# Helical minibinder variants against a Microplitis speckle-type POZ protein B-like

The binder covers a largely hydrophobic surface on the speckle-type POZ protein B-like from Microplitis, formed by several helices and a short loop and edged with charged residues.

Target sequence: MTHDYEELYNTKMGCDTIINVGDKEFQAHKTILMARSPVLAAMFYHDMIEKKENKISIPDITPETFEKVLKYIYTDEITDLDADAERLLEAADKYQLQSLKEMCQESLSGTLTVDNALKIMTLADRHSAKDLLEFTIDYMASKIKDIIVTEDFQVLEKSNVTEVFGLIKKLSSHK

Starting binder, 64 residues in three helices: SDESLFRLALRFLAPLVKEVASEGQEEEVEEINDLIAKVYERGMENSEEDKRRIDRAIDKILSN

The two are predicted to dock like this:
């Protein structure tokens, strides 16, 4: 099945919509996008009823990231997932591409370090990536003495929630 | 946001309490983690007394 859709993606045969992303345009098939993404389906329903332009605009995603998402929608394949996993997680959450979201969570779990853990925790919380969030929290707890001296942690310490971060430091000093 | 950071900090605190506790303190860890969960549900607005209770409970664990 995906081989036939990959040919449709490559040839653009029968494309019926234009998608604007930044300064680039992408040709696509509305029914394929609508079947794969509830969010894109809602955007196209809005256009069909109100504007009738057969065009939508994709804000806040780079053309490079969107091209990967578009090919994924047609083929279930992602090129260079590990290199773009953070941006792909955001896009997958925004357009409700659940399988891509899970693939991104696995990729990010495998690239966790002391230096990126707080960023990844924040990203996972923002995008409701529950498995990634739990894994990242456990990783940070196991590395707590290294985490509390990072620049990212010191920024959080200066927040209005300093009392709770003080408790974290108290516990980590004991161990 | 401050509320979001508060909730993340509480989620982080719970597994750390479990790691620091001594063998035989499982009941105390469960009580603290239940209290942390209660503070998590109530949020920042009405949690000052609960935070003080958490701090006192942590001091008891650390004193052993």
């Amino acid at each position: 099945m995906t081989h036939d859709y990959e040919e449709l993606y490559n040839t653009k045969m029968g494309c019926d919509t234009i998608i604007n992303v930044g300064d680039k345009e992408f040709q696509a098939h509305k029914t394929i996008l609508m079947a794969r993404s509830p969010v894109l389906a809602a955007m196209f329903y809005h256009d069909m009823i109100e504007k009738k332009e057969n065009k939508i605009s994709i804000p806040d995603i780079t053309p490079e990231t969107f091209e990967k998402v578009l090919k994924y929608i047609y083929t279930d394949e992602i090129t260079d997932l590990d290199a773009d996993a953070e941006r792909l997680l955001e896009a997958a959450d925004k357009y409700q591409l659940q399988s891509l979201k899970e693939m991104c969570q696995e990729s990010l779990s495998g690239t966790l370090t002391v230096d990126n853990a707080l960023k990844i925790m924040t990203l996972a919380d923002r995008h409701s990536a529950k498995d990634l969030l739990e894994f990242t929290i456990d990783y940070m707890a196991s590395k707590i003495k290294d985490i509390i001296v990072t620049e990212d942690f010191q920024v959080l310490e200066k927040s209005n929630v300093t009392e709770v971060f003080g408790l974290i430091k108290k516990l980590s000093s004991h161990k | 946001s401050d509320e979001s950071l508060f909730r993340l900090a509480l989620r982080f605190l719970a597994p750390l309490v479990k790691e620091v506790a001594s063998e035989g303190q499982e009941e105390e860890v469960e009580e603290i983690n239940d209290l942390i969960a209660k503070v998590y549900e109530r949020g920042m607005e009405n949690s000052e007394e609960d935070k003080r209770r958490i701090d006192r409970a942590i001091d008891k664990i650390l004193s052993n």

One side of this surface holds the target's Met121, Asp125, Leu133 and Ile137. The middle is lined by Met140, Ala141, Ile144 and Ile168, and the other side presents Val164, Leu167, Lys170 and Leu171. The binder's first helix lies across most of the patch, while its third helix runs beside the target's Leu167 and Lys170.

None of these binders has been made or tested; all structures and binding effects are predictions. Each mutant is built from and compared with the parent sequence, meaning the best design up to that point.

Mutant 1. Arg7→Lys with Glu19→Phe seems, in the prediction, to hurt binding. Both positions are in the binder's first helix, where Arg7 has no lasting contact with the target and Glu19 only grazes the target's Ala141, Ser142 and Lys175. The mutant cannot be placed reliably on the target, so its new contacts are unknown. An aromatic ring may be a poor match for this fairly polar rim, but either change could be responsible. The starting design remains the parent sequence.

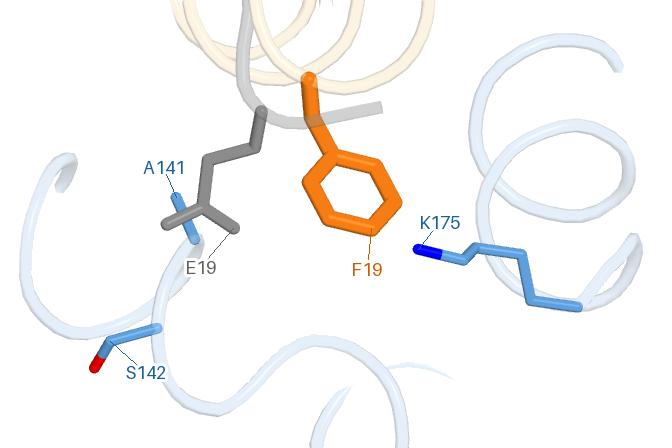
The Glu19→Phe change, with the old side chain in gray, the new one in orange, and the target's Ala141, Ser142 and Lys175 in blue. Dashes in these pictures mark polar contacts in a single prediction; the description keeps to bonds found in a majority of the models.

Mutant 2. Phe12→Arg with Leu16→Pro, set against the parent sequence, is predicted to be weaker. In the parent, Phe12 reaches from the first helix into the target's Met140, Ala141, Ile144 and Ile168, and Leu16, a turn along, meets Ile144, Ile168 and Leu171. No dependable bound arrangement emerges for the mutant. Arginine would bring a charge into a greasy hollow, and proline lacks the amide hydrogen that a helix uses for its backbone hydrogen bonds. Both are plausible causes, and neither is kept.

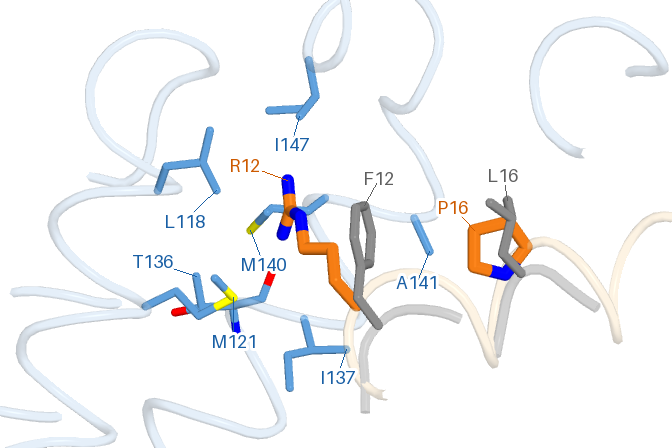
Phe12→Arg and Leu16→Pro, overlaid on the parent's pose, with target residues including Met121, Ile137, Met140, Ala141 and Ile147.

Mutant 3. The Ile58→Trp change hurts predicted binding. Ile58 belongs to the binder's third helix and rests against the target's Leu167 and Leu171. With tryptophan there, the position of the binder becomes uncertain. Since both side chains are hydrophobic, size and shape are the likelier problem: a broad, rigid indole may not fit where isoleucine does. Ile58 stays.

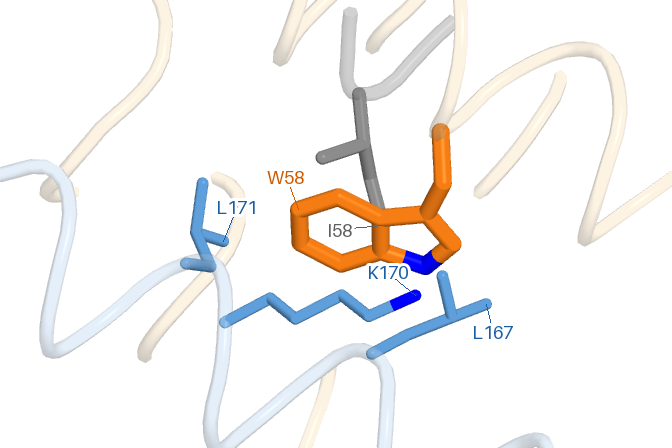
Ile58→Trp beside the target's Leu167, Lys170 and Leu171.

Mutant 4. With Leu16→Tyr in place, the binder is expected to underperform the parent sequence. Leucine sits among the target's Ile144, Ile168 and Leu171, whose side chains offer no partner for a hydroxyl group. There is no trustworthy picture of the tyrosine's contacts, but a reasonable inference is that it is too large for this spot, too polar at its tip, or both. The change is dropped.

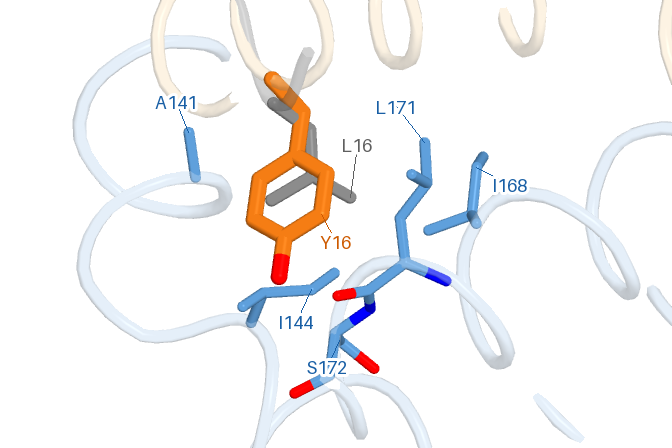
Leu16→Tyr with the target's Ala141, Ile144, Ile168, Leu171 and Ser172.

Mutant 5. Where Leu16→Phe and Val20→Met are made, the computed affinity slips. The original residues lie on successive turns of the first helix and share the target's Leu171; the placement of their replacements is unresolved. Phenylalanine has no hydroxyl, so this mutant and the previous one together suggest that ring bulk is unwelcome at position 16. The longer methionine could also contribute. The parent sequence is unchanged.

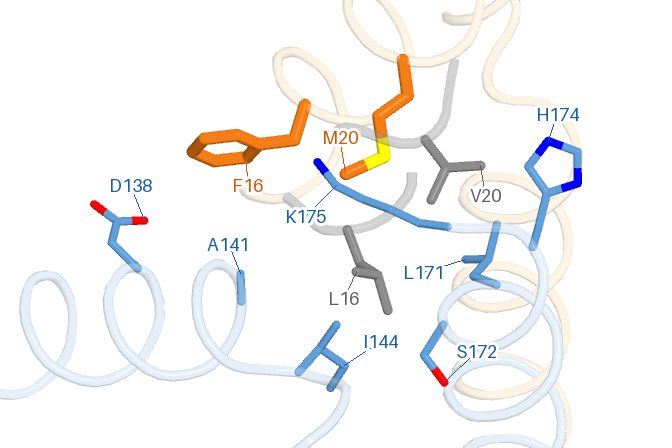
Leu16→Phe and Val20→Met, overlaid on the parent's pose, with target residues including Ala141, Ile144, Leu171 and His174.

Mutant 6. Asp59→Pro is tried, and binding to the target drops, according to the model. In the parent, Asp59 on the third helix forms a salt bridge with the target's Lys170. The mutant gives no convincing complex. Proline cannot supply the negative charge and is also likely to distort the helix, and this comparison cannot separate the two effects. Asp59 is retained.

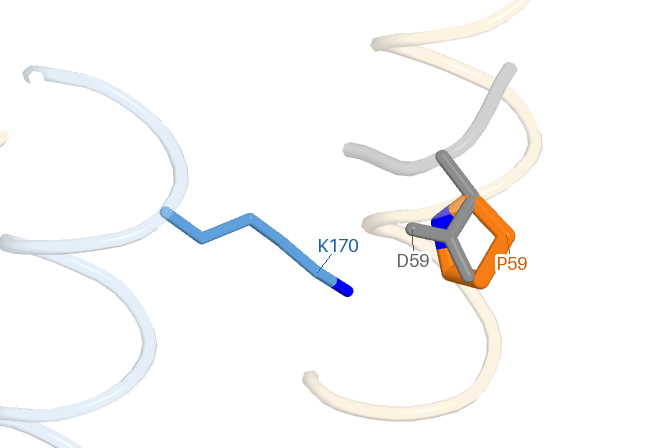
Asp59→Pro, overlaid on the parent's pose, next to the target's Lys170.

Mutant 7. Phe12→Tyr with Asp59→Tyr appears to hurt modelled binding. The first change adds a hydroxyl to the ring that sits among the target's Met140, Ile144 and Ile168. The second removes the carboxylate that pairs with the target's Lys170. The new contacts cannot be read with any confidence. Losing the charge pair would be consistent with mutant 6, although this double mutant cannot assign the blame. Neither change is carried forward.

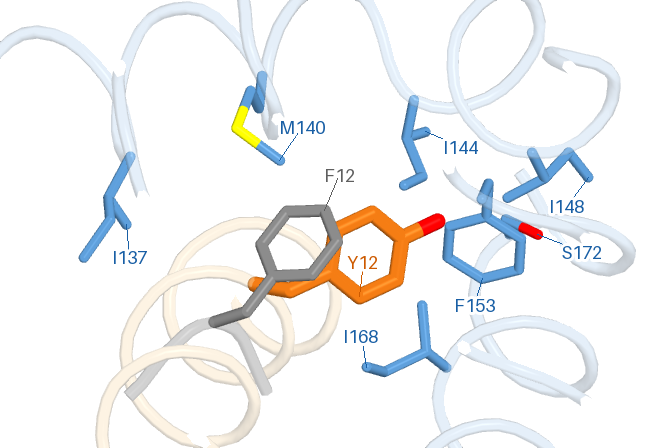
Phe12→Tyr, overlaid on the parent's pose, with target residues including Ile137, Met140, Ile144, Phe153 and Ile168.

Mutant 8. Pro15→Ala, compared with the parent sequence, is predicted to be far stronger. Direct contact explains little: proline only brushes the target's Ile137, and alanine is similarly light against Ile137, Asp138 and Ala141. The differences appear elsewhere on the first helix. The binder's Leu5 gains the target's Phe165, Phe12 reaches Ile147, and Leu13 trades Leu171 for Val164. Proline interrupts helical hydrogen bonding whereas alanine favors it, so a more regular helix probably seats the whole hydrophobic face better. This mutant becomes the parent sequence.

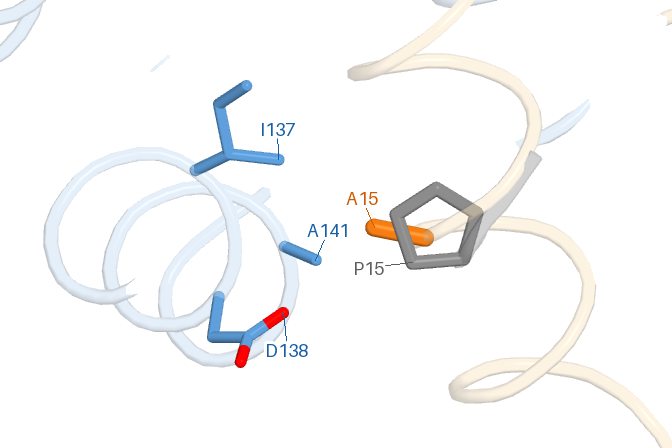
Pro15→Ala near the target's Ile137, Asp138 and Ala141.

Mutant 9. The Leu8→Tyr change hurts predicted binding severely. In the current parent, Leu8 on the first helix nestles among the target's Met121, Thr122, Asp125 and Leu133. Tyrosine keeps only Met121 and Asp125. Farther along, the binder's Phe12 loses the target's Ile147 and Val17 loses Leu171. The long, flat ring seems to fit this recess poorly and may shift the helix enough to loosen distant packing. Leu8 stays.

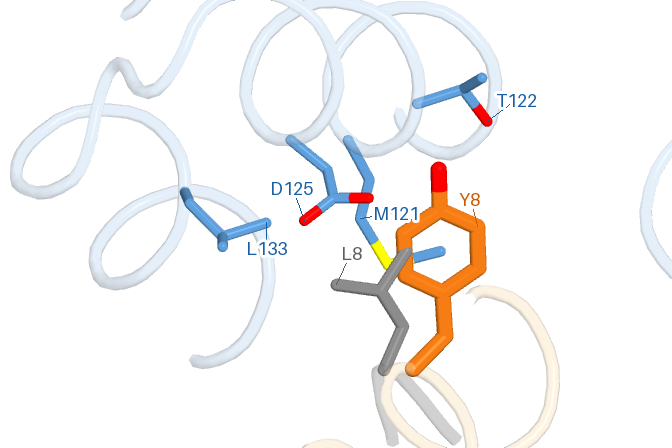
Leu8→Tyr among the target's Met121, Thr122, Asp125 and Leu133.

Mutant 10. With Leu8→Ala and Asp55→Leu in place, the binder underperforms the parent sequence in the model. Alanine still touches the target's Asp125 and Leu133 but falls short of Met121 and Thr122. On the third helix, Leu55 lies against the target's Leu167 and Lys170 without the salt bridge that aspartate makes to that lysine. The binder's Leu5 gains a backbone hydrogen bond to Asp125 but loses Leu156, and Phe12 exchanges Ile147 for Ile137. An underfilled recess, the missing charge pair or both could account for the result. Both changes are discarded.

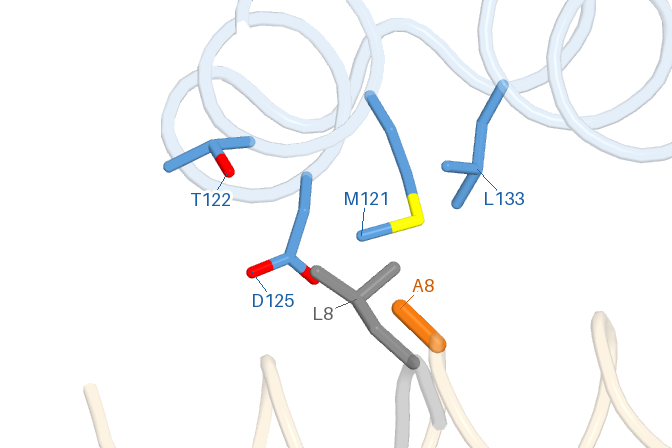
Leu8→Ala among the target's Met121, Thr122, Asp125 and Leu133.

Mutant 11. Where Ala9→Gly and Phe12→Tyr are made, predicted affinity is roughly preserved. Glycine only skims the target's Val164 and Phe165, against which alanine packs. Tyr12 stays in the central hollow, trading Ile144 for Ala141 and making a hydrogen bond to the backbone of the target's Met140. The binder's Leu5 and Val17 lose Phe165 and Leu171, respectively. The new bond may offset the thinner packing, or each change may matter little. Tolerance of Tyr12 here casts suspicion on Asp59→Tyr in mutant 7, though that parent still has Pro15. The parent sequence stands.

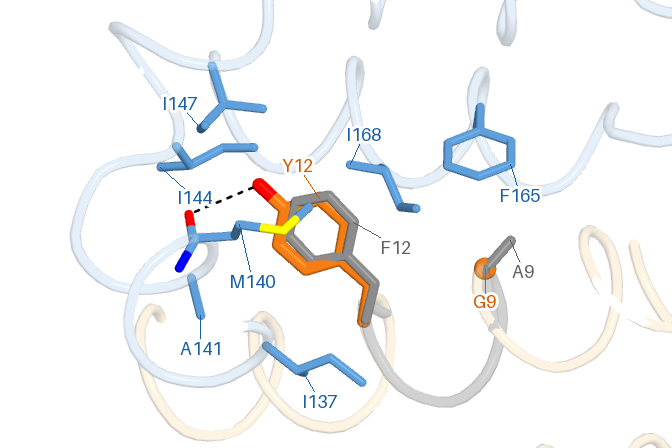
Phe12→Tyr and Ala9→Gly with target residues including Met140, Ala141, Ile147, Phe165 and Ile168.

Mutant 12. Leu10→Phe is tried, and modelled binding drops sharply. Old and new side chains both rest on the target's Val164, but the binder's Phe6, a turn earlier in the first helix, loses its own hold on that valine, and Val17 parts from Leu171. A second ring beside Phe6 may crowd this edge of the interface, although the lost contacts only partly explain so large an effect. Leu10 is retained.

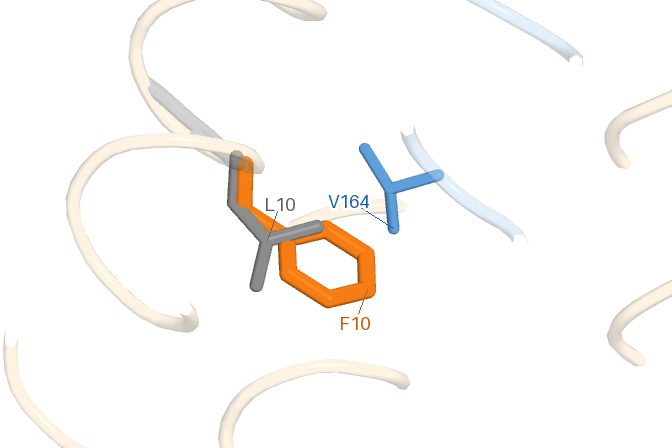
Leu10→Phe beside the target's Val164.

Mutant 13. Leu16→Val with Lys51→Leu seems to help binding, as computed. Valine keeps leucine's contacts with the target's Ala141, Ile144 and Leu171 while giving up Ile168, and the binder's Phe12 now also reaches the target's Phe153. On the third helix, Lys51's salt bridge to the target's Glu163 gives way to hydrophobic contact between Leu51 and Val164. A smaller residue at 16 may let Phe12 settle deeper, and Leu51 may extend the nonpolar surface, but neither change is tested alone. Both pass into the new parent sequence.

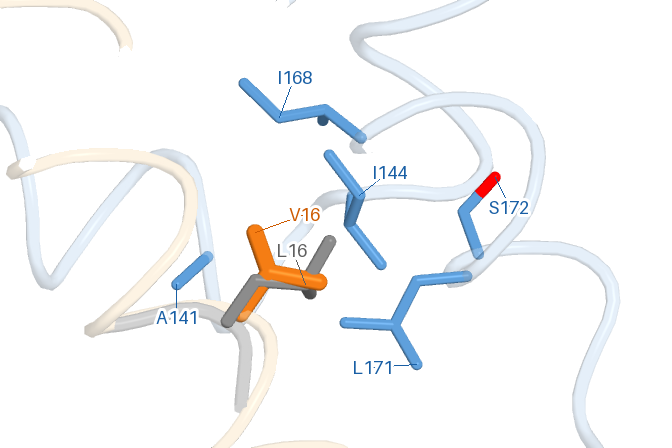
Leu16→Val with the target's Ala141, Ile144, Ile168, Leu171 and Ser172.

Mutant 14. Glu19→Ala with Val39→Leu is predicted to be about equivalent to the parent sequence. Glu19 lies against the target's Ala141 and Ser142 in this parent, and alanine keeps only Ala141. Position 39, in the binder's second helix, makes no consistent target contact with either side chain. Leu51 also loses the target's Val164 at no evident cost, which cautions against crediting that contact for the previous gain. The changes are not adopted.

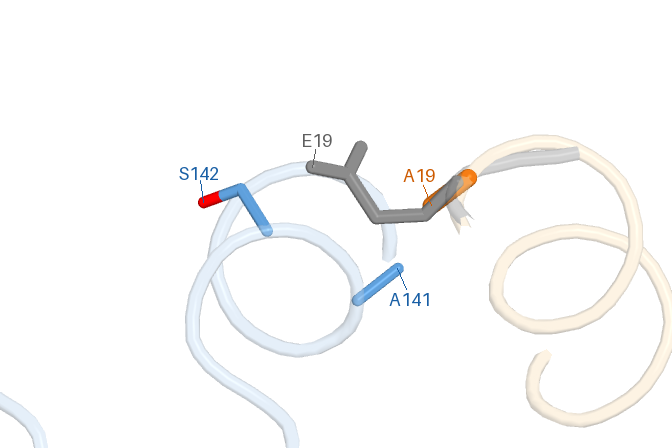
Glu19→Ala beside the target's Ala141 and Ser142.

Mutant 15. The Leu10→Ile and Leu13→Val changes together hurt predicted binding. Isoleucine still meets the target's Val164. Leu13, however, spans Val164, Leu167 and Ile168, and the shorter valine reaches only Ile168. The binder's Phe12 loses Phe153 and Val20 loses Leu171. Near the start of the helix, Asp2 moves from the target's Val161 to a hydrogen bond with Asn160, and Phe6 picks up Val161. Lost reach at 13 is a plausible cause, though both new residues are also beta-branched and favor helices less than leucine does. Both leucines stay.

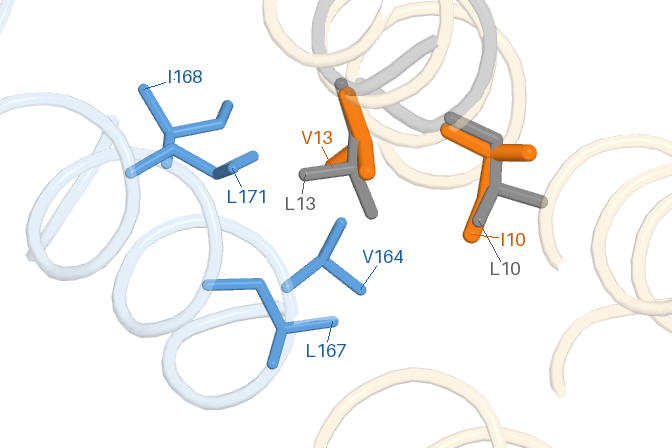
Leu13→Val and Leu10→Ile with the target's Val164, Leu167, Ile168 and Leu171.

Mutant 16. With Ala15→Leu and Asp59→Thr in place, the binder is expected to underperform the parent sequence. Leucine presses on the target's Ile137, which alanine scarcely reaches, and threonine replaces the salt bridge to Lys170 with a hydrogen bond. The binder's Phe12 gains Ala141 but loses Ile147, while Leu5 loses Leu156 and Arg11 loses Leu133. Extra bulk at 15 may prop the first helix away from the target, and a neutral partner may serve Lys170 less well. Their shares are unknown, and neither is kept.

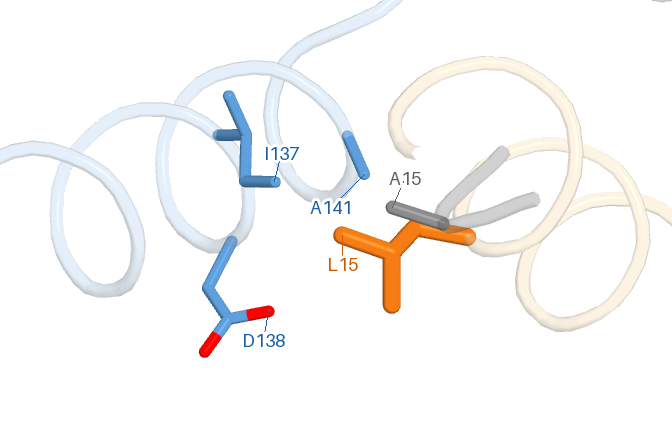
Ala15→Leu near the target's Ile137, Asp138 and Ala141.

Mutant 17. Where Ser4→Ala and Glu19→Arg are made, computed affinity is essentially preserved. Alanine gives up serine's hydrogen bond to the target's Asp125. At the far end of the first helix, arginine lies against the target's Ala141 and Ser142 much as glutamate does, despite the opposite charge. Unless the effects cancel, both rim positions seem permissive, perhaps because water can satisfy polar groups there. The parent sequence is kept.

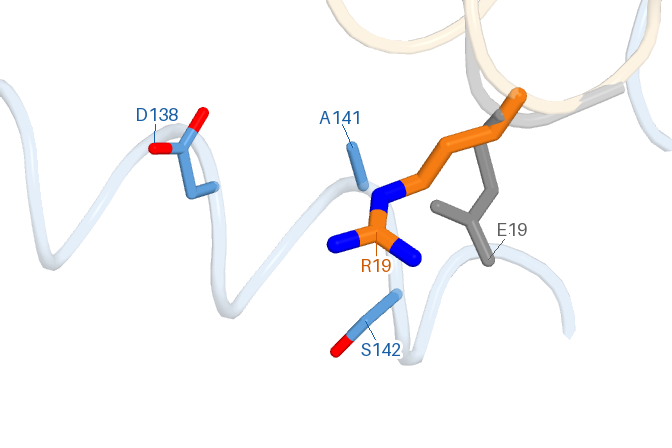
Glu19→Arg near the target's Asp138, Ala141 and Ser142.

The best design overall is mutant 13, which carries Pro15→Ala, Leu16→Val and Lys51→Leu. It is predicted to bind far better than the starting design, and its interface is modelled with confidence.

Final sequence: SDESLFRLALRFLAAVVKEVASEGQEEEVEEINDLIAKVYERGMENSEEDLRRIDRAIDKILSN

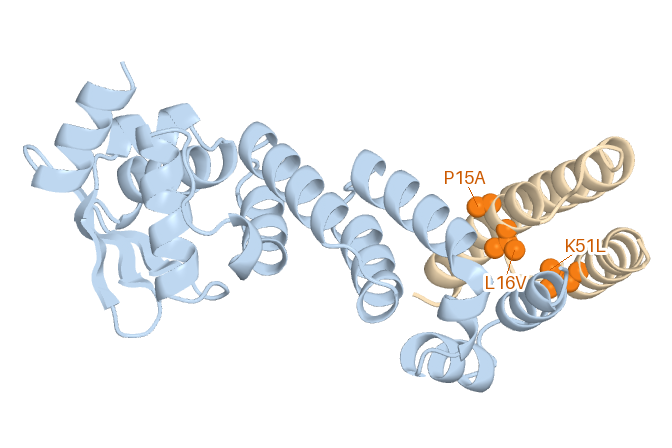
The whole final complex, with the target in pale blue, the binder in pale orange, and the side chains of Ala15, Val16 and Leu51 as orange spheres.

Against this target, the predictions favor an uninterrupted first helix with a closely fitted hydrophobic face. The binder's position 12 suits an aromatic ring among the target's Met140, Ile144, Ile147, Phe153 and Ile168: phenylalanine, with tyrosine tolerated in one pairing. Leucine is preferred at binder position 8, facing Met121 and Leu133, and at 10 and 13, around Val164. Alanine is the best of the residues tried at 15, and 16 suits a modest aliphatic side chain, with valine there and leucine at 51 favored as a pair.

On the third helix, the predictions favor isoleucine at 58, against the target's Leu167 and Leu171, and aspartates at 55 and 59 beside Lys170, although no mutant isolates the value of those charges. Binder positions 4, 19 and 39 appear more forgiving, with Phe19 a possible exception. The models argue against proline within the binding helices and against aromatic replacements at 8, 10, 16 and 58. Less certainly, because the evidence comes from paired changes, they also disfavor a charge at 12, added bulk at 15 and shorter side chains at 8 and 13.